The target is a bacterial MaoC/PaaZ C-terminal domain-containing protein.

Target sequence: MTLHVDDVKVGESRERVLVDDLKRTRIVQYAGAGGDYNPVHTDEVYATEVAGYPGVFAHGMLTMGMAGRVLTDWVGIEALLTYGVRFKAQVWPGDTLTATAIVESVEDAPAGPVAHFSLVTVNQNGVEVVAGTATARLEQ

Starting binder sequence: SDKLNDEVSKSFGLLSEYSDDYDEVHIKILSFKEVDDDDDDDDRIILVVEVTFKNDKGTKVKTFTFTFDEDGDLLDIES

Here is the predicted structure of the unmutated complex.
């Protein structure tokens, strides 16, 4: 069901815990499903000894996919127009990720009103790992 | 449905073969359609997106087509 413009307020928010205590096996499963086998994500020896990271870390796109659920649960895929992200920090095994979407504005447009969202994903220490934006069509 | 919304969001994550090379990823929904399958088993849901990948070296734009069954399970990704 699509959100009605009368039911949306600037500053309204939705929050979702995307994952609690992210496991290395989830990162490996994602690598297989998406076909991104970069060893920085799955091979601890390579990540530390060759690439110089503290350990393996999650693909940014895994986080983008998880965070998008806040939007699709709120507005529905049929209403979603755009969804974009900027990757800000690595996501490590053991992290708990929480995403918050906020209505930043509502604009009139020829095809009907459009809501603009921010979507920020943080880890358990409050570090922003992904910064996002989205737009969705509202019913009138 | 709630399941379809969840599976679509997960499917955005499956564009990953380009993710490590880019700082930004922007998805534009081009179409979302439910279509009948003449096989009599299940209808299909077709989602077409235009994705822009950006880094310090440039921008790449690619179109992906996702196919879901009526239960919301992902069947195919084409680009």
């Amino acid at each position: 069901m699509t959100l009605h413009v009368d039911d949306v307020k600037v500053g309204e928010s939705r929050e979702r815990v995307l994952v609690d205590d992210l496991k290395r096996t989830r990162i490996v499963q994602y690598a297989g499903a998406g076909g991104d086998y970069n060893p920085v994500h799955t091979d601890e020896v390579y990540a530390t000894e060759v690439a110089g990271y503290p350990g393996v870390f999650a693909h940014g796109m895994l986080t983008m996919g998880m965070a998008g659920r806040v939007l699709t649960d709120w507005v529905g895929i049929e209403a979603l127009l755009t969804y974009g992200v900027r990757f800000k920090a690595q996501v490590w095994p053991g992290d708990t990720l929480t995403a918050t979407a906020i209505v930043e504005s509502v604009e009139d447009a020829p095809a009907g009103p459009v809501a603009h969202f921010s979507l920020v994903t943080v880890n358990q220490n409050g570090v922003e790992v992904v910064a996002g934006t989205a737009t969705a069509r509202l019913e009138q | 449905s709630d399941k379809l919304n969840d599976e679509v969001s997960k499917s955005f994550g499956l564009l990953s073969e380009y993710s490590d090379d880019y700082d930004e990823v922007h998805i534009k929904i081009l179409s979302f359609k439910e279509v009948d399958d003449d096989d009599d088993d299940d209808d299909r849901i077709i989602l077409v997106v235009e994705v822009t990948f950006k880094n310090d070296k440039g921008t790449k734009v690619k179109t992906f087509t996702f196919t879901f069954d009526e239960d919301g399970d992902l069947l195919d990704i084409e680009s």

All structures and outcomes here are computed predictions, and none has been measured in an experiment.

The first design puts V25E and K28H into the first strand of the starting binder, and it ranks worse. V25 lies against the target's M61, M64 and F87 and shares a backbone hydrogen bond with its V85. Glutamate keeps these contacts but brings a charge into a greasy patch, which is the likely cost. H28 also settles against the target's T82, which the lysine only grazes. The starting binder remains the template, the design on which further mutations are made.

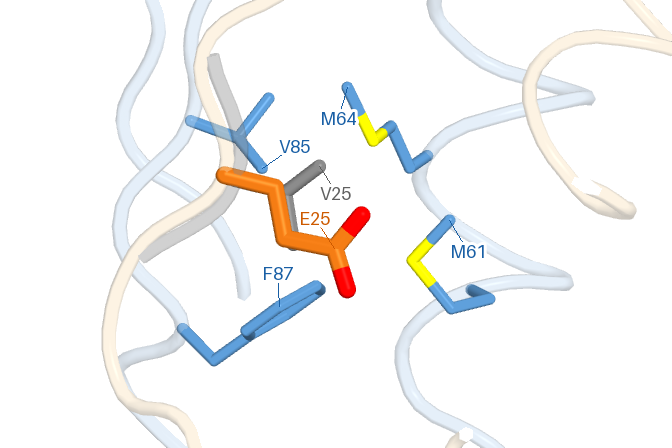
V25E beside target M61, M64, V85 and F87, with the old side chain gray, the new one orange and target residues blue. In every panel, a dashed line is a polar contact in that particular model; the discussion ignores those that don't recur across predictions.

With S16G in the binder's first helix and D20K in the following loop, the design ranks better. D20 hydrogen-bonds to the target's H41 but sits near the like-charged D36. Lysine gives up that bond and removes the repulsion. Glycine sheds the serine's contact with target M61 and may let the helix sit closer, since binder E17 gains a backbone hydrogen bond to target G34. Either mutation could be responsible, and both enter the template.

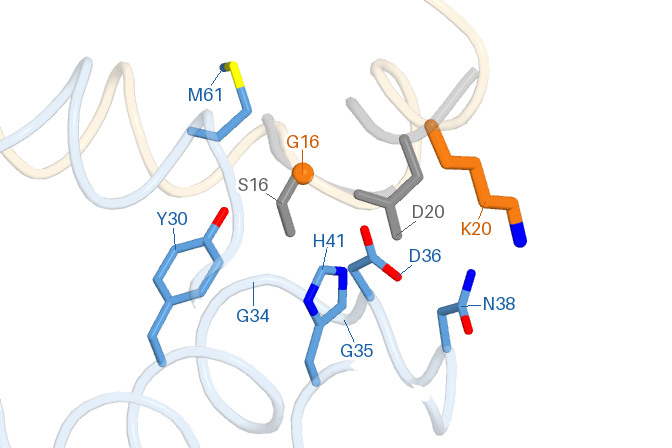
S16G and D20K with target Y30, G34, G35, D36, N38, H41 and M61.

Next come E17R and H26L, which leave the ranking about level. Arginine keeps the bond to target G34 and the contact with G35, as one might expect of a bond made by the main chain. L26 in the strand only brushes target G84, where the histidine rests. Neither mutation is kept.

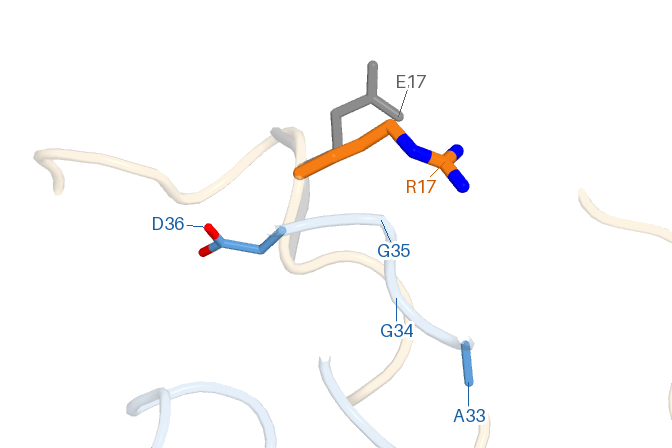
E17R near target A33, G34, G35 and D36.

A design combining D2E, L14W, L15A and E24Q ranks far worse. In the helix, W14 reaches the target's Y30 as well as A33, while positions 2 and 15 stay marginal. In the strand, Q24 replaces a salt bridge to target R86 with a hydrogen bond. Binder N5 also loses its bond to the backbone of target I77. The bulky tryptophan or the missing charge pair could be to blame, but their effects cannot be separated.

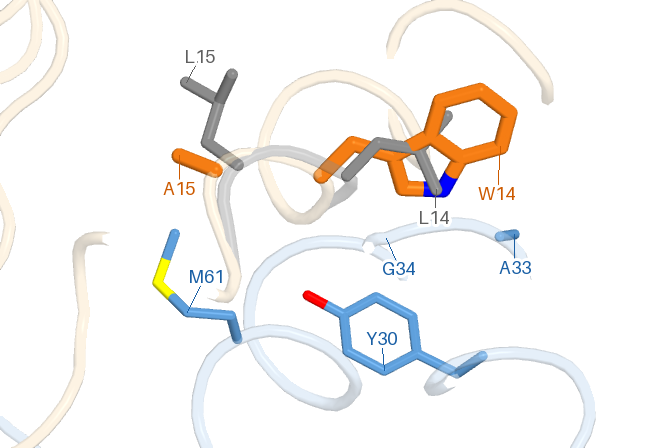
L14W and L15A with target Y30, A33, G34 and M61.

F12M, E17A, I27V and I29S together also rank far worse than the template. The binder's helix loses F12's contact with target Y83 and E17's bond to G34. Its strand stays paired with target Y83 and L81, but the shorter V27 no longer reaches M64, and S29 offers L81 a small polar group in place of a hydrocarbon. Thinning the hydrophobic contact on both helix and strand probably accounts for much of the drop.

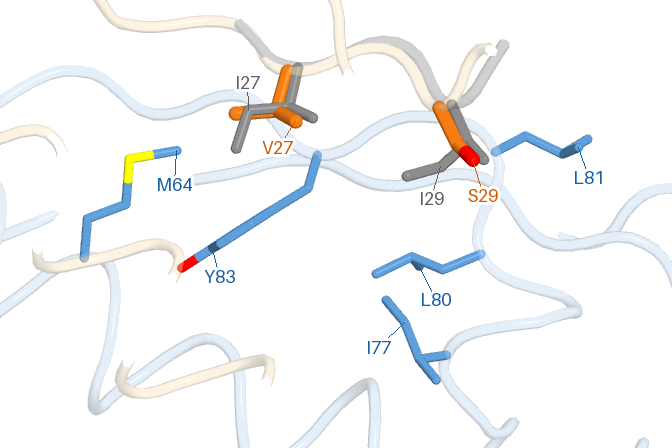
I27V and I29S with target M64, I77, L80, L81 and Y83.

Pairing L15G with K28Y gives a design that ranks worse. Y28 adds contact with target T82, and position 15 remains at the fringe of target M61. Elsewhere, binder D2 comes near the like-charged target D73, and N5 again loses its bond to I77. Glycine may loosen the helix, though this is also the second design to fall back with a ring at 28.

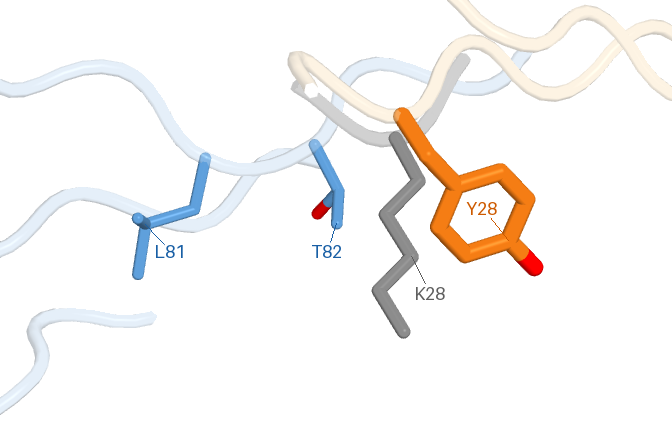
K28Y beside target L81 and T82.

After N5H and E24M, the design ranks worse. Near the start of the helix, the N5 amide hydrogen-bonds to the backbone of target T72 and I77. Histidine lies against T72, G76 and I77 but keeps only the bond made by its own main chain. M24 still touches target R86 without pairing with its charge, a role that binder D23 picks up. Either loss of polar contact could matter.

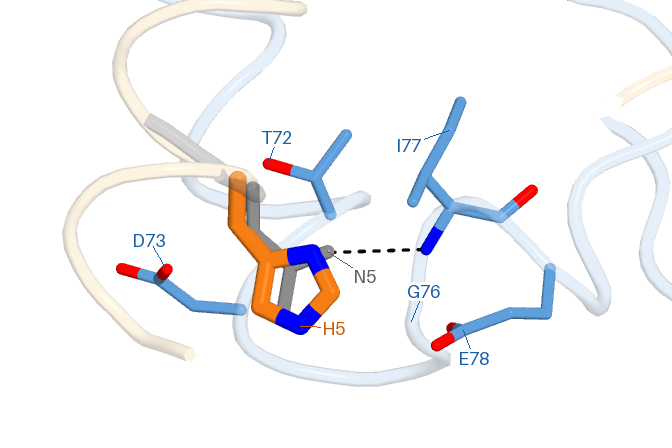
N5H among target T72, D73, G76, I77 and E78.

The design carrying F12H and L47F ranks far worse. The binder shifts on the target: H12 leaves the target's Y83 and ends up loosely near G35, and binder N5 comes away from T72. F47, on the second strand, gains contact with target I77, evidently without compensating. I suspect the helix needs the phenylalanine at 12 to seat it, although the added bulk at 47 could also displace it.

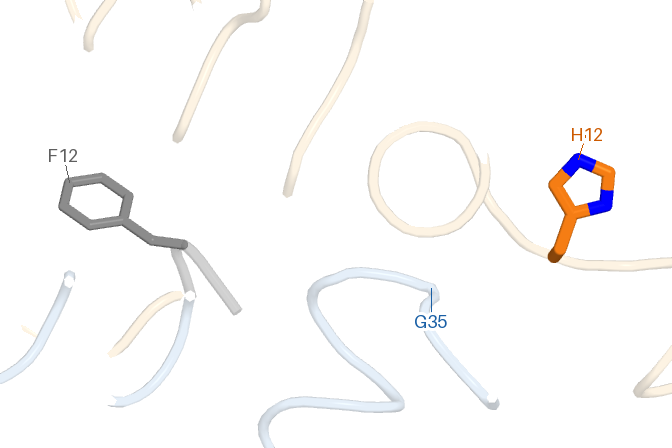
F12H and target G35, with the old binder overlaid on the new pose.

L4H, N5L, V25L and H26T produce a design that ranks far worse. H4 loses the leucine's contact with target I77, and L5 touches I77 but makes none of the asparagine's hydrogen bonds. Binder S9 also loses its bonds to target G65 and G68. On the strand, T26 still meets target G84, while L25 keeps M61 and M64 but misses F87. The damage is too widespread to assign to one mutation.

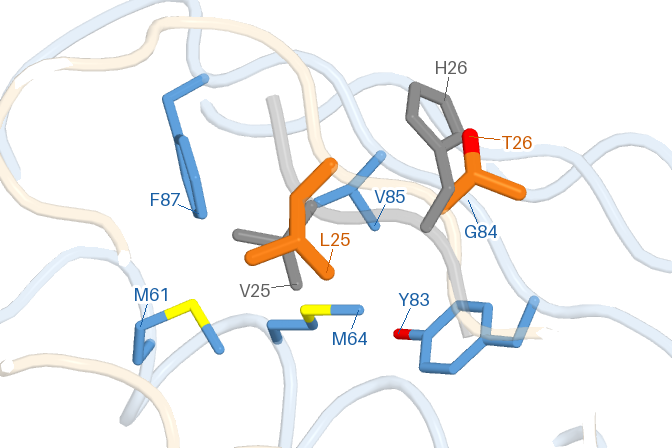
V25L and H26T with target M61, M64, Y83, G84, V85 and F87.

With D23N and F32L, at opposite ends of the first strand, the ranking is essentially unchanged. N23 preserves the backbone hydrogen bond to target F87, and L32 covers target I77 and E78 as the phenylalanine does. Neither the charge at 23 nor the ring at 32 seems necessary. The template stays as it is.

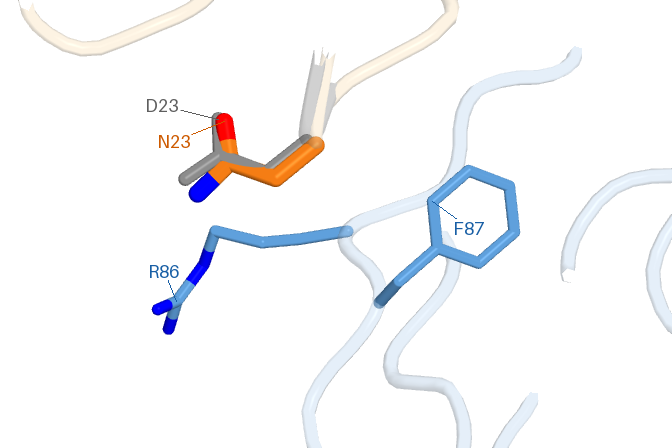
D23N beside target R86 and F87.

Two glycines in the helix, N5G and E17G, give a design that ranks about the same and is not adopted. G5 retains only its main-chain bond to target T72, and G17 loses the bond to target G34. These interactions therefore look dispensable, which cautions against blaming the earlier drops on N5's lost side-chain bonds alone.

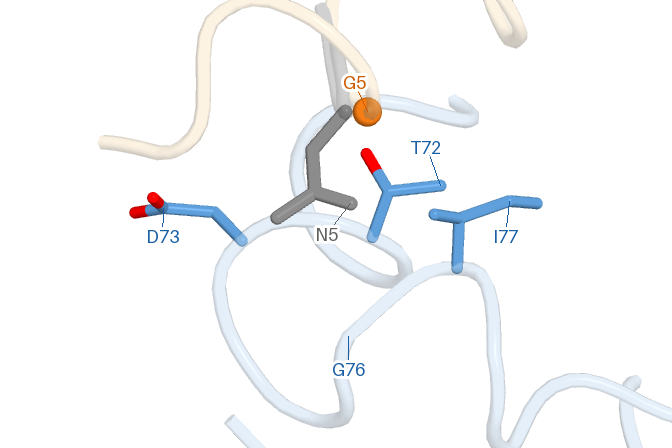
N5G with target T72, D73, G76 and I77.

When V8L, Y22L, V25A and I29M are made together, the design ranks far worse. Locally little seems amiss: L8 still meets target I77, L22 in the loop gains M61 and F87, A25 keeps the valine's partners, and M29 extends to I77 and L80. Yet binder N5 and S9 lose hydrogen bonds along the helix. Larger residues may be nudging the helix aside while alanine underfills the patch at 25. Touching more target residues does not ensure a better fit.

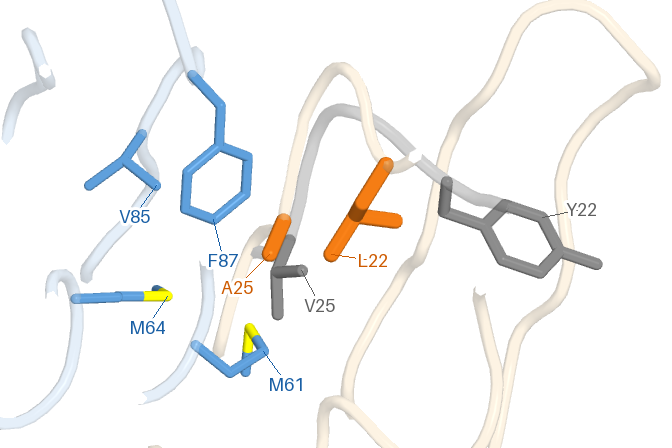
V25A and Y22L with target M61, M64, V85 and F87.

The pair N5S and I27V ranks far worse. S5 makes only glancing contact with target T72, D73 and I77. V27 keeps its backbone bond to target Y83 but once more falls short of M64. Since position 5 tolerates glycine, and both designs with V27 fall steeply, the shortened isoleucine is the stronger suspect. The serine, which also loses the main-chain bond that glycine keeps, may contribute.

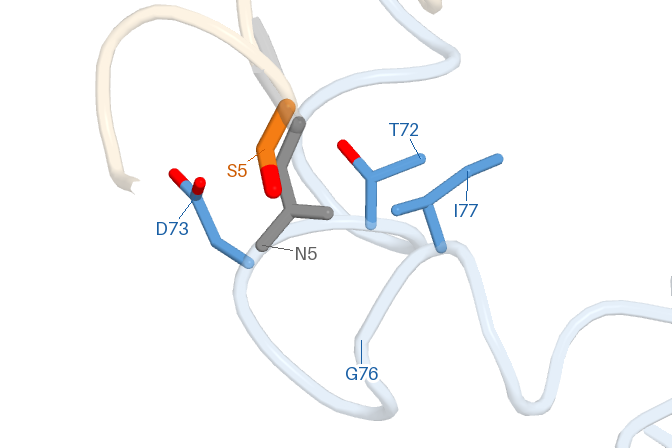
N5S with target T72, D73, G76 and I77.

Introducing K10E, D23Q, F32K and L47M makes no real difference to the ranking. E10 in the helix forms a salt bridge with target R69, while binder D6 switches from R69 to the target's R16. Q23 keeps the backbone bond to target F87. K32 lies along target I77 and E78 and hydrogen-bonds to their backbone, and M47 has no lasting contact. The interactions seem to be rearranged with no net gain, and none of these mutations is carried forward.

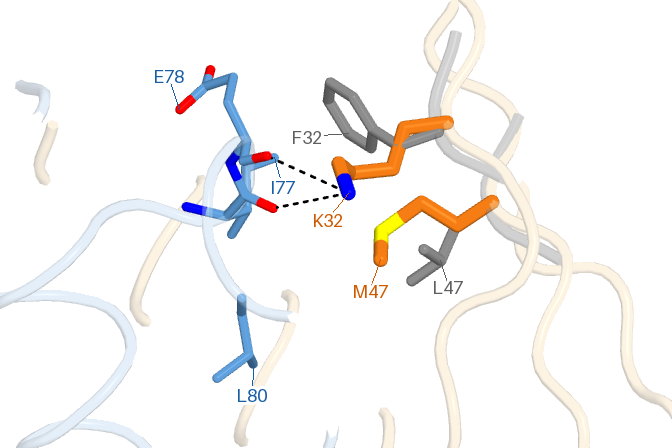
F32K and L47M near target I77, E78 and L80.

For D23E with I27R, the result is a design that ranks far worse. Both residues keep their backbone bonds, to target F87 and Y83 respectively, and R27 still reaches M64. Binder S9, however, loses its hold on target G68. Position 23 has already accepted asparagine and glutamine, so the likelier cause is a long, charged arginine in the hydrophobic space that isoleucine fills.

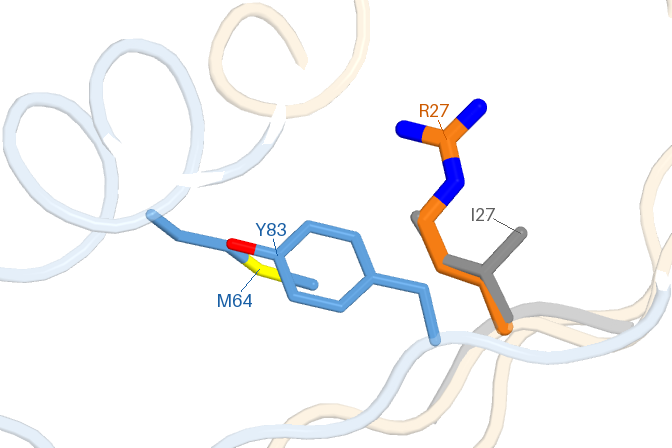
I27R beside target M64 and Y83.

The design with D6A, S9A, S19A and I45T ranks better. A6 gives up the salt bridge to target R69, and A9 gives up hydrogen bonds to the backbone of G65, G68 and R69, yet both stay snug against the target's helix. A19 keeps the contact with target M61, and T45 in the second strand makes no steady contact. Alanine favors a helix and is easier to bury than a polar group, which may outweigh the lost bonds. No single mutation can be credited, and all four join the template.

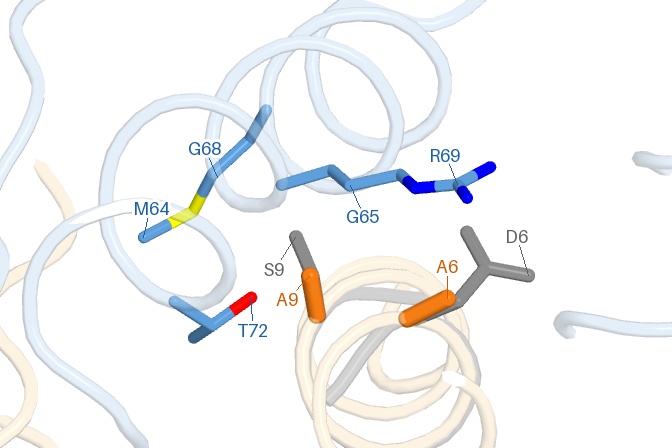
S9A and D6A with target M64, G65, G68, R69 and T72.

On this template, E17R with K28E ranks about the same. R17 again preserves the contacts with target G34 and G35, and E28, like the lysine, only skims L81 and T82. Reversing both charges has little apparent effect, and the template is retained.

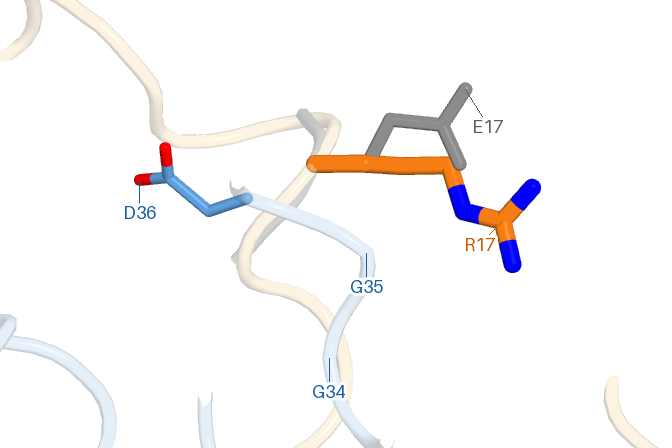
E17R near target G34, G35 and D36.

The best design overall thus carries D6A, S9A, S16G, S19A, D20K and I45T. It ranks far better than the starting binder, and its interface is predicted with confidence.

Final binder sequence: SDKLNAEVAKSFGLLGEYAKDYDEVHIKILSFKEVDDDDDDDDRTILVVEVTFKNDKGTKVKTFTFTFDEDGDLLDIES

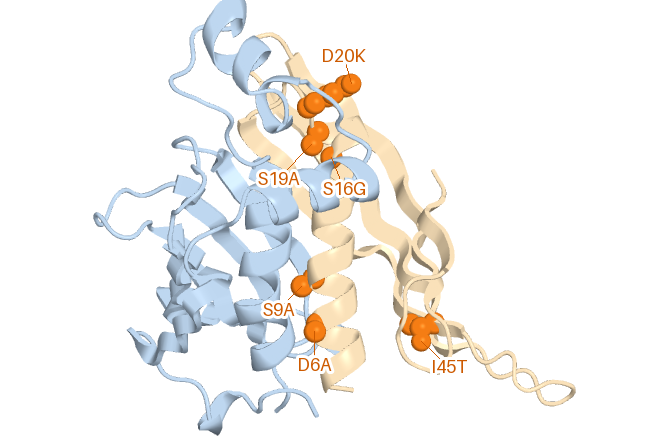
The final complex, with the target pale blue, the binder pale orange and side chains that differ from the start as orange spheres.

For this target, the predictions favor a binder strand that pairs through its backbone with the target's L81, Y83, V85 and F87, alongside a close-fitting helix. The hydrophobic core appears to be binder V25 against target M61, M64 and F87, I27 against M64, I29 against L81, and F12 against Y83. Every design altering one of these ranks worse, though always with other mutations present. Branched aliphatic side chains of the original size in the strand and phenylalanine at 12 are the safest choices.

Along the binder's helix, the predictions favor small residues: alanine at 6 and 9 against target G68 and R69, glycine at 16 near Y30, and alanine at 19 against M61. Lysine is preferred to aspartate at binder position 20, beside target D36. N5 and E24 are reasonable to keep, although glycine is tolerated at 5, and binder positions 17, 23 and 32 accept varied side chains. The things to avoid are charges or changes of size in the hydrophobic core, an acid next to target D36, and possibly rings at binder position 28 or extra bulk on the helix face.